Q: The target is a nucleotidyltransferase domain-containing protein from Pseudomonadota, with this sequence: MVEYLRTRIPDLQAVYAFGSQITGHARPDSDLDLAVLMKRRADALTLFNLSSDLADLAGCDVDLLDIRAASTVMQYQILTTGERWWAVDYPADLFEIFVLREKIDLDERRAGILEDIRQRGSVY

The starting design is a 92-residue minibinder: GPAERAREKRDIVRLIRRALEKVVEDGNVSPALLKRIAAELVALIEAALSADPTETEDAEQLKKMRAVLVEIRDGPDSLQARYYELIREALQ

This is the structural model for those sequences.
């Protein structure tokens, strides 16, 4: 499956597998969740067509998503609970560093908002 | 909470080790790329230590890694062999 994606996506930088098939809760008919890191975005139709092709190869449904378009929380979950099946050296490592920084910043903003609520009863 | 913050530090240590192991294995990372990696890792470590100042084994490892990475970020490009040796020592 990775080699098919590398052939079809010239700007591919990484492939992550995640979800139930990676966490060990999969059934024989479970979906396969894949995330791709790309230098340039592919359009949604391209990703949809690739997921259909991958489903034929895998023998199960495949959800294929653009990891850059996912939320910071989803990116963090993919990176920390999933598996990196393939990556170009350094672009993927730099992306992962960025996501971890963004997750820390997000958690700091949330902590500050919750503390303001406790002290004042509202944020404004 | 505290368990989540502790897990974040372990995740960061694991990521930094993986990145630095690749740099050592490559042995031929351009000076510009090595400085960029070092700068990004320093920023990550500083964010993590600021967010949770708890003195743990992971926090001490991050501080040791930060010292090496700051030297690489700020040092002259002519010292590449020294930087690789410092990275190897930090990974031990």

How does it sit on the target?

A: Two of its helices form the interface. Binder Leu15, Leu41 and Leu44 cover a hydrophobic patch around target Ile97 and Leu100, while binder Val29, Leu33 and Ile37 gather around Tyr90, on a target loop. Salt bridges flank the patch. All structures and binding effects here are computed predictions, not experimental findings.

Q: Tell me whether K22M affects how the binder binds the target.

A: It seems to: predicted binding weakens sharply. Lys22, on the binder's first helix, forms salt bridges with target Asp89 and Asp93 and rests against Tyr90, though it lies near the like-charged Arg84. Methionine yields no reliable pose, probably in part because it cannot pair with those acids.

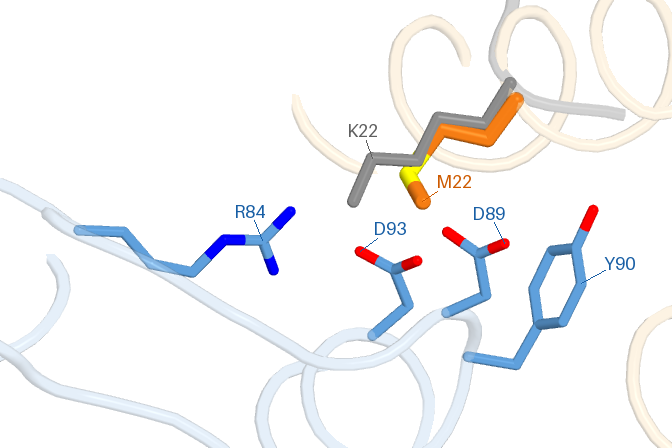
K22M, with the old side chain in gray, the new one in orange, and target Arg84, Asp89, Tyr90 and Asp93 in blue. Here and below, any dashes link polar atoms that lie close in one sampled model; only those that persist from model to model count as bonds in the text.

Q: Indicate whether I37R raises, lowers or preserves binding.

A: It lowers predicted binding greatly. Ile37, on the binder's second helix, lies against target Tyr90, and the arginine variant cannot be placed with confidence. A long, charged side chain likely disrupts the nonpolar cluster around that ring.

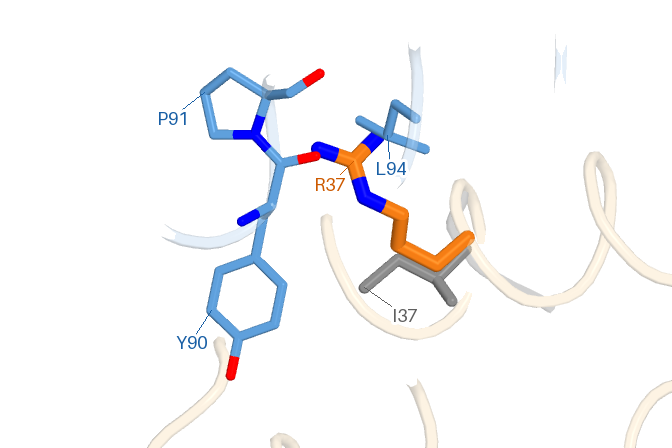
I37R laid onto the earlier design's pose, beside target Tyr90, Pro91 and Leu94.

Q: Can you tell me whether L41R improves or worsens binding?

A: It is predicted to worsen it severely. Binder Leu41, on the second helix, meets target Ile97. No dependable pose emerges with arginine, whose bulk and charge are presumably hard to accommodate beside the hydrophobic patch.

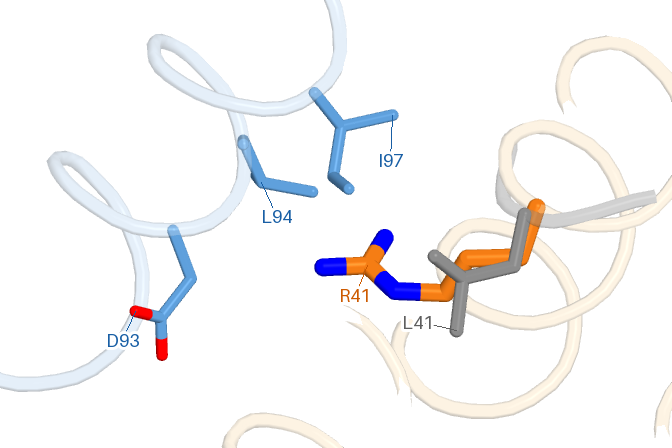
L41R with target Asp93, Leu94 and Ile97.

Q: Should I expect E40Q to leave binding intact, or change it?

A: Expect a change for the worse. Binder Glu40, on the second helix, only grazes target Leu94, Ile97 and Arg101. Glutamine grazes Phe98 in place of Arg101, and contacts vanish elsewhere, including binder Asp11's hydrogen bond to target Tyr76. A negative charge near Arg101 may help position the helix.

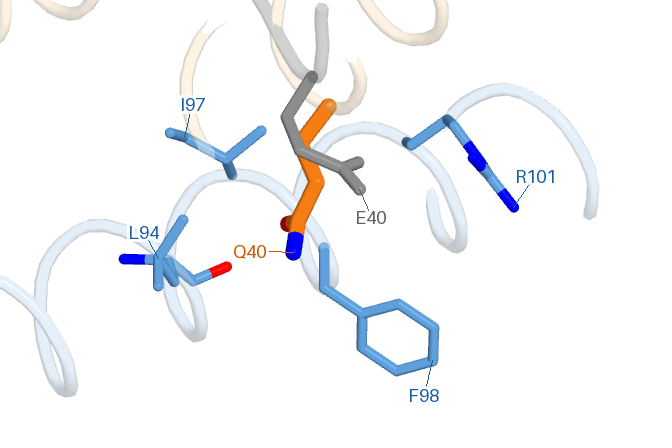
E40Q with target Leu94, Ile97, Phe98 and Arg101.

Q: Does E8Q make this a better binder?

A: Yes, it is predicted to. Binder Glu8, on the first helix, pairs with target Lys103 but sits close to the negative Asp107. Glutamine touches both lightly, along with Tyr76 and Ile104. Relief from repulsion plausibly outweighs the lost salt bridge. This variant replaces the start as the incumbent, the best design so far and the base for further substitutions.

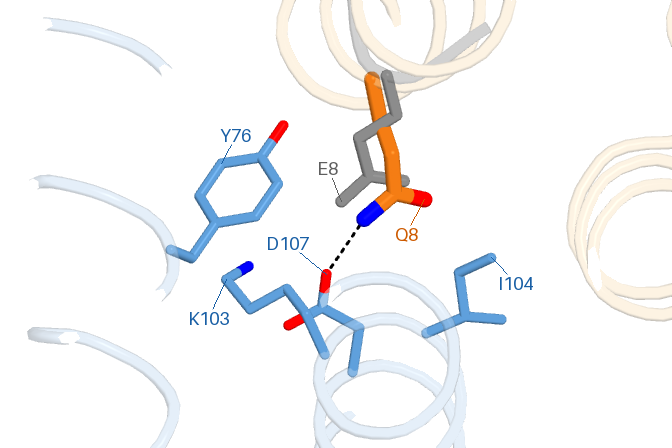
E8Q with target Tyr76, Lys103, Ile104 and Asp107.

Q: I'm thinking about K22R. Is it worth it?

A: Not for binding; little change is expected. Arginine keeps the salt bridge to target Asp93 and the contact with Tyr90, and trades the Asp89 salt bridge for a hydrogen bond to that residue's backbone. Either positive side chain seems to serve. The incumbent keeps lysine.

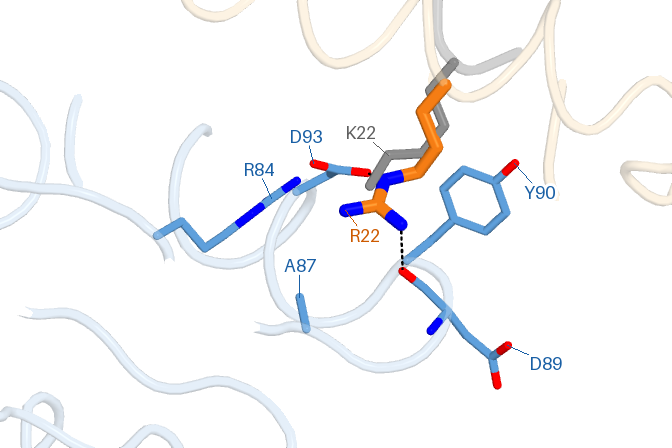
K22R with target Arg84, Asp89, Tyr90 and Asp93.

Q: Tell me whether E40R affects binding.

A: It seems to: modelled binding is far weaker. In the incumbent, Glu40 rests on target Ile97 and forms a salt bridge with Arg101. Arginine loses that pairing and merely brushes the surface, while binder Asp11 loses its contacts with target Tyr76 and Thr80. Repulsion from Arg101 is a likely contributor.

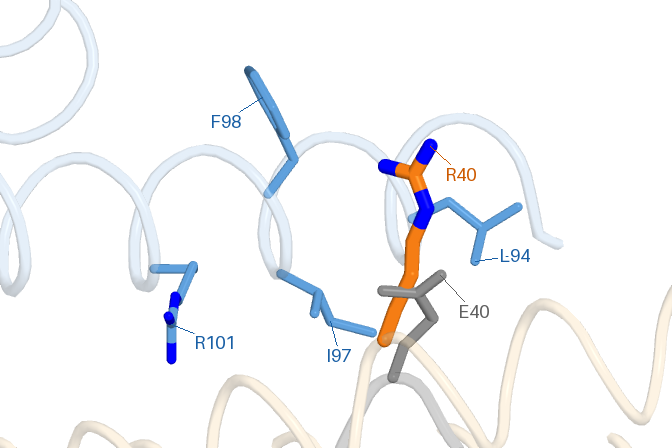
E40R with target Leu94, Ile97, Phe98 and Arg101.

Q: Indicate whether L44N raises, lowers or preserves binding.

A: It lowers it steeply in the predictions. Leu44, on the binder's second helix, nestles among target Ile97, Leu100 and Arg101. Asparagine leaves the binder without a convincing pose, suggesting that a short, polar side chain cannot cover this largely nonpolar surface.

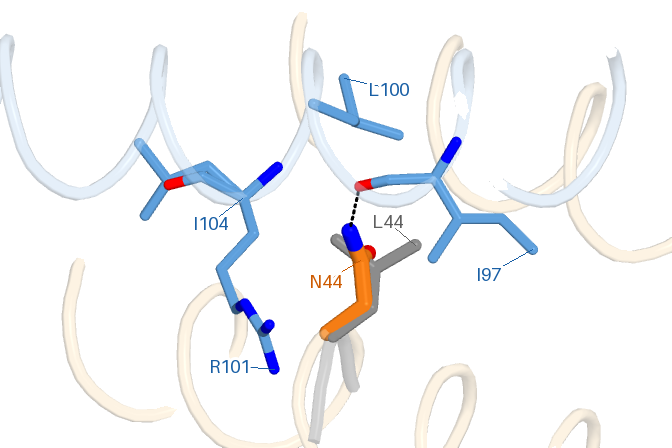
L44N with target Ile97, Leu100, Arg101 and Ile104.

Q: Can you tell me whether L15V improves or worsens binding?

A: Neither; the prediction looks neutral. From the first helix, binder Leu15 reaches target Glu96, Ile97 and Leu100, whereas the shorter valine keeps only Leu100. A smaller hydrophobic residue appears sufficient, but with no clear gain, leucine stays.

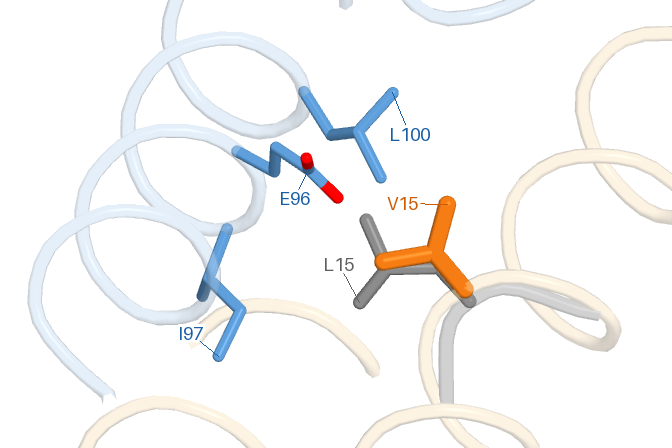
L15V with target Glu96, Ile97 and Leu100.

Q: Should I expect E40W to leave binding intact, or change it?

A: Expect a change, much for the worse. Tryptophan cannot reproduce the salt bridge from binder Glu40 to target Arg101, and no trustworthy pose results. Bulk may add to the problem, but all three substitutions so far at this position remove the negative charge.

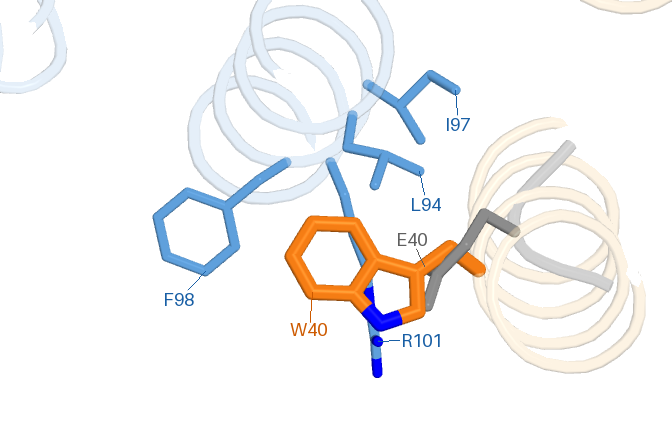
E40W with target Leu94, Ile97, Phe98 and Arg101.

Q: Does Q8N make this a better binder?

A: No, a worse one is predicted. Asparagine is one carbon shorter than binder Gln8 and, of its light contacts, retains only target Tyr76. Binder Asp11 also slips off target Thr80. Reach apparently matters here as well as neutrality.

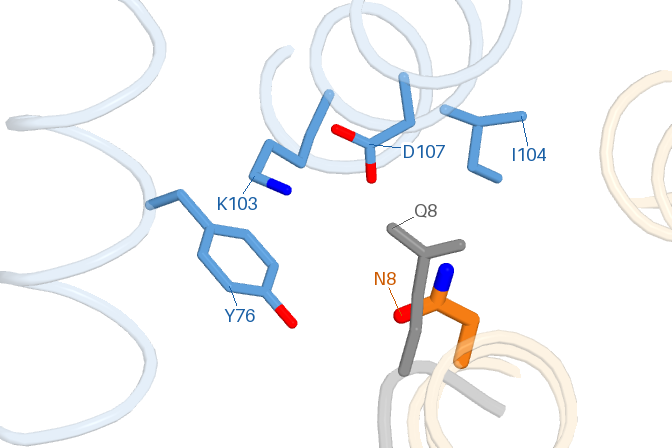
Q8N with target Tyr76, Lys103, Ile104 and Asp107.

Q: I'm considering R36D. Is it worth it?

A: Probably not; binding is predicted to fall. The incumbent's Arg36, on the second helix, only skims target Leu94, as does aspartate. Binder Glu40 gains contact with that leucine, while binder Asp11 loses its hydrogen bond to target Tyr76. These contacts don't clearly explain the decline.

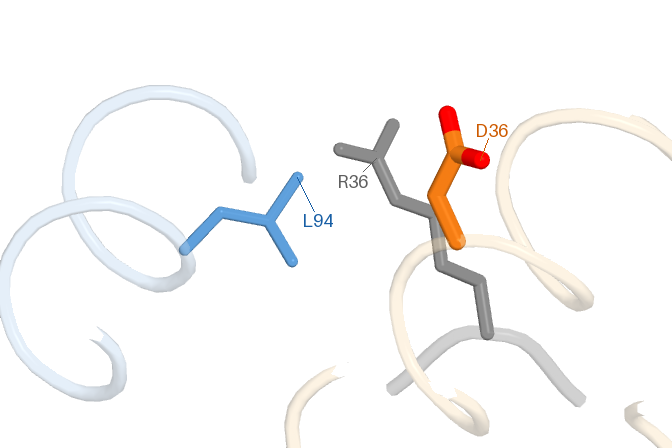
R36D with target Leu94.

Q: Tell me whether A48R affects binding.

A: It doesn't appear to in the predictions. Binder Ala48, on the second helix, hardly reaches target Ile104, whereas arginine lies against it. Binder Lys22 gains a backbone hydrogen bond to target Tyr90, but binder Asp11 leaves target Thr80. Added contact need not bring a gain, and alanine stays.

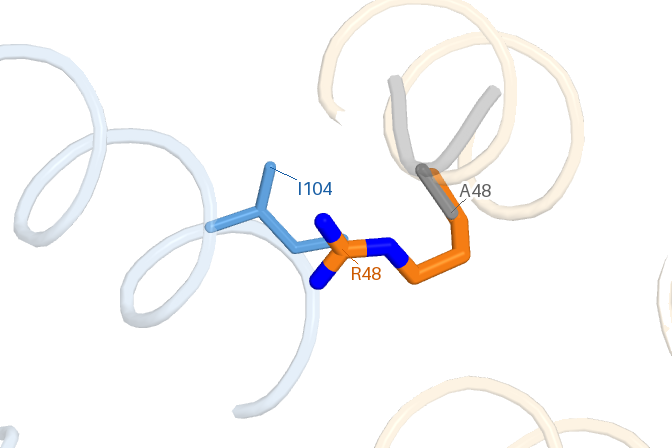
A48R with target Ile104.

Q: Indicate whether K22Y raises, lowers or preserves binding.

A: It lowers computed binding drastically. Tyrosine cannot make binder Lys22's salt bridges to target Asp89 and Asp93, and the binder's placement becomes uncertain. Alongside the methionine and arginine steps, this points to a need for positive charge.

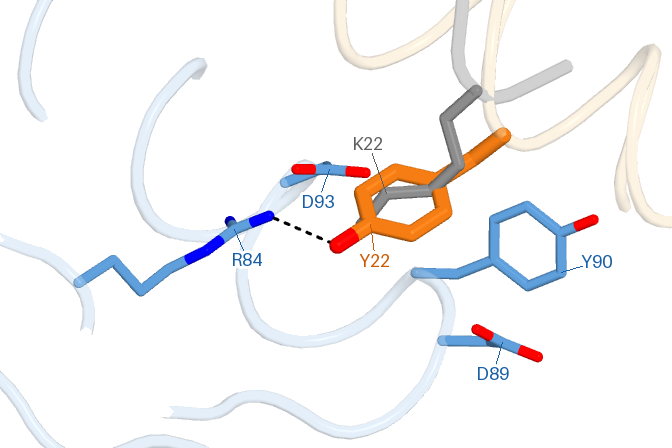
K22Y with target Arg84, Asp89, Tyr90 and Asp93.

Q: Can you tell me whether A47W improves or worsens binding?

A: It worsens predicted binding by a wide margin. Binder Ala47, on the second helix, already meets target Ile104 with just a methyl group. Tryptophan gives no credible pose, probably because its rings do not fit where the helices approach so closely.

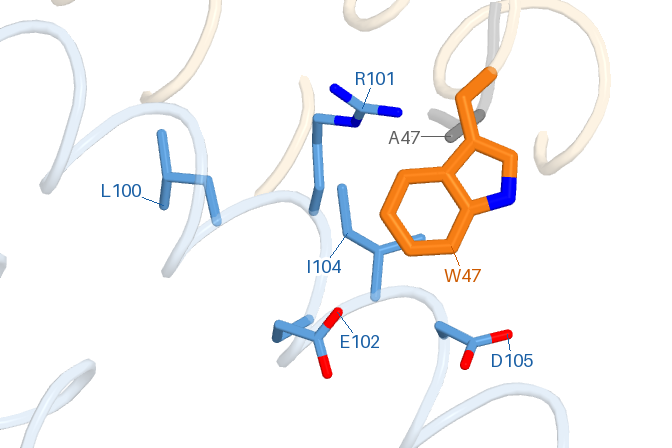
A47W with target Leu100, Arg101, Ile104 and Asp105.

Q: Does I12A make this a better binder?

A: Yes, according to the predictions. Binder Ile12, on the first helix, only brushes target Leu100 and Ile104, and alanine brushes Leu100 alone. Elsewhere, binder Gln8 settles onto target Leu100, binder Arg18 gains a salt bridge with target Asp93, and binder Lys22 gains a backbone hydrogen bond to target Tyr90. Binder Asp11 and Ala47 lose their packing against target Thr80 and Ile104, respectively. Less bulk may let the helix seat better overall. The new incumbent carries E8Q and I12A.

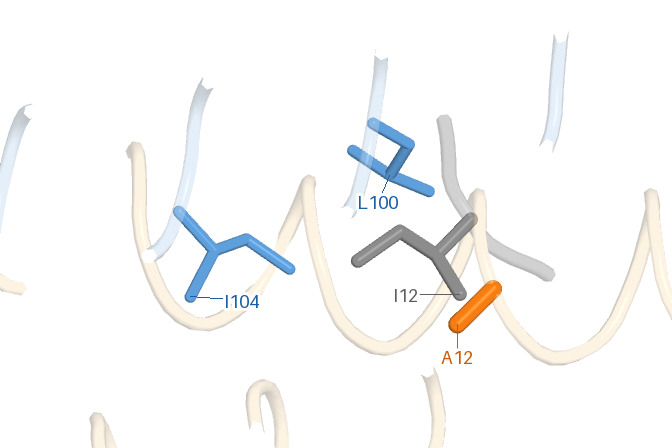
I12A with target Leu100 and Ile104.

Q: What about L33Q? Is it worth it?

A: Not for binding; no real change is expected. Binder Leu33, on the second helix, leans on target Tyr90, which glutamine scarcely touches. The other binder residues around that ring may make this contact dispensable. The incumbent keeps leucine.

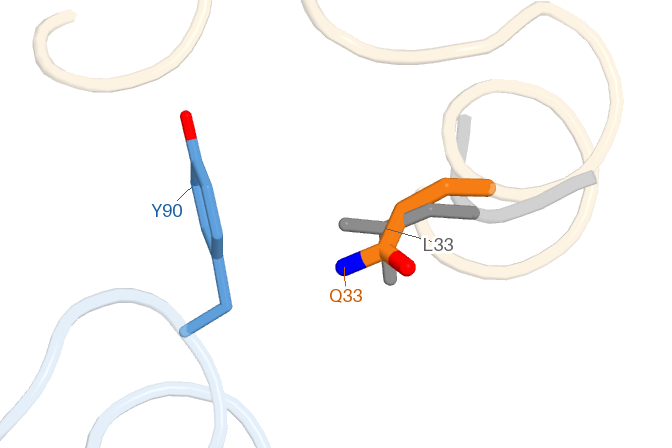
L33Q with target Tyr90.

Q: Tell me whether L44D affects binding.

A: It seems to: predicted binding weakens greatly. Aspartate still meets target Ile97 and Arg101 but loses Leu100, and a salt bridge between binder Arg5 and target Glu108 also disappears. As with asparagine, the likely cost is a short, polar group on a hydrophobic patch, even with a positive residue nearby.

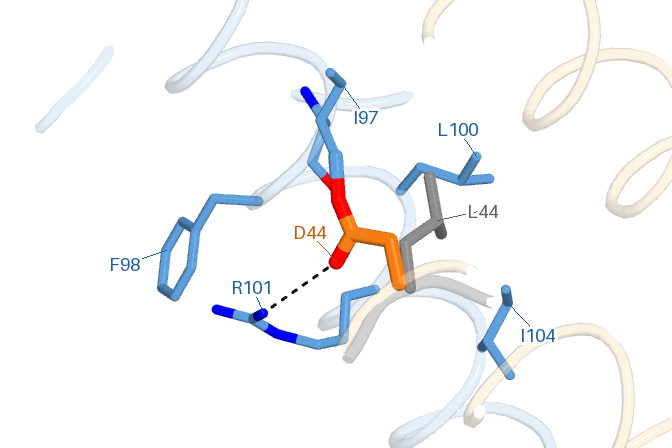
L44D with target Ile97, Leu100, Arg101 and Ile104.

Q: Indicate whether L41S raises, lowers or preserves binding.

A: It raises predicted binding. Binder Leu41 presses against target Ile97, while serine makes only slight contact, and binder Ile37 now reaches target Leu94. A small side chain may let the second helix settle, which would also fit the poor result with bulky arginine. L41S joins the incumbent.

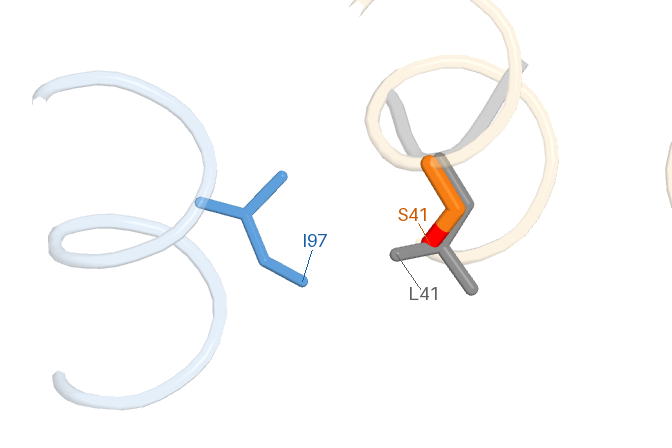
L41S with target Ile97.

Q: Which design is best overall?

A: The one carrying E8Q, I12A and L41S. It is predicted to bind far better than the start, with a confidently modelled interface. Its sequence is: GPAERARQKRDAVRLIRRALEKVVEDGNVSPALLKRIAAESVALIEAALSADPTETEDAEQLKKMRAVLVEIRDGPDSLQARYYELIREALQ

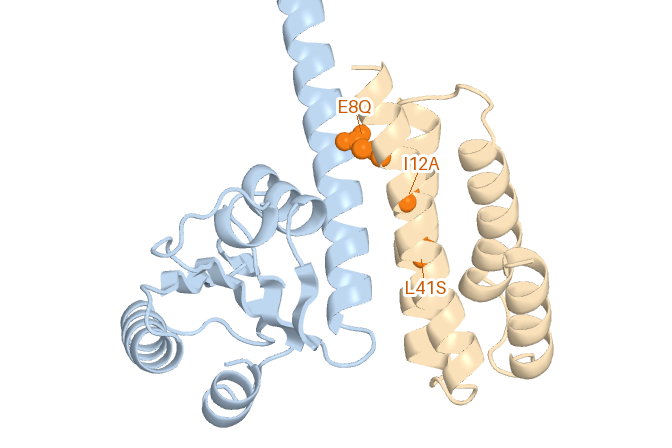
The whole final complex, with the target in pale blue, the binder in pale orange and the side chains that differ from the start as orange spheres.

Q: What does this target want from a binder?

A: The predictions favor a hydrophobic center with matched charges beside it. Binder position 44 suits leucine against target Ile97 and Leu100, and position 37 suits isoleucine against target Tyr90 and Leu94. Binder position 22 calls for lysine or arginine near target Asp89 and Asp93. At binder position 40, glutamate beats every alternative tried, although its salt bridge to target Arg101 is absent from the final model. At position 8, glutamine does best, and in the final design it hydrogen-bonds to target Asp107.

The predictions also favor small side chains at binder positions 12, 41 and 47, while positions 15, 33 and 48 tolerate the substitutions tried. They argue against short polar residues at 44, uncharged ones at 22, arginine at 37 or 41, aspartate at 36 and a large ring at 47.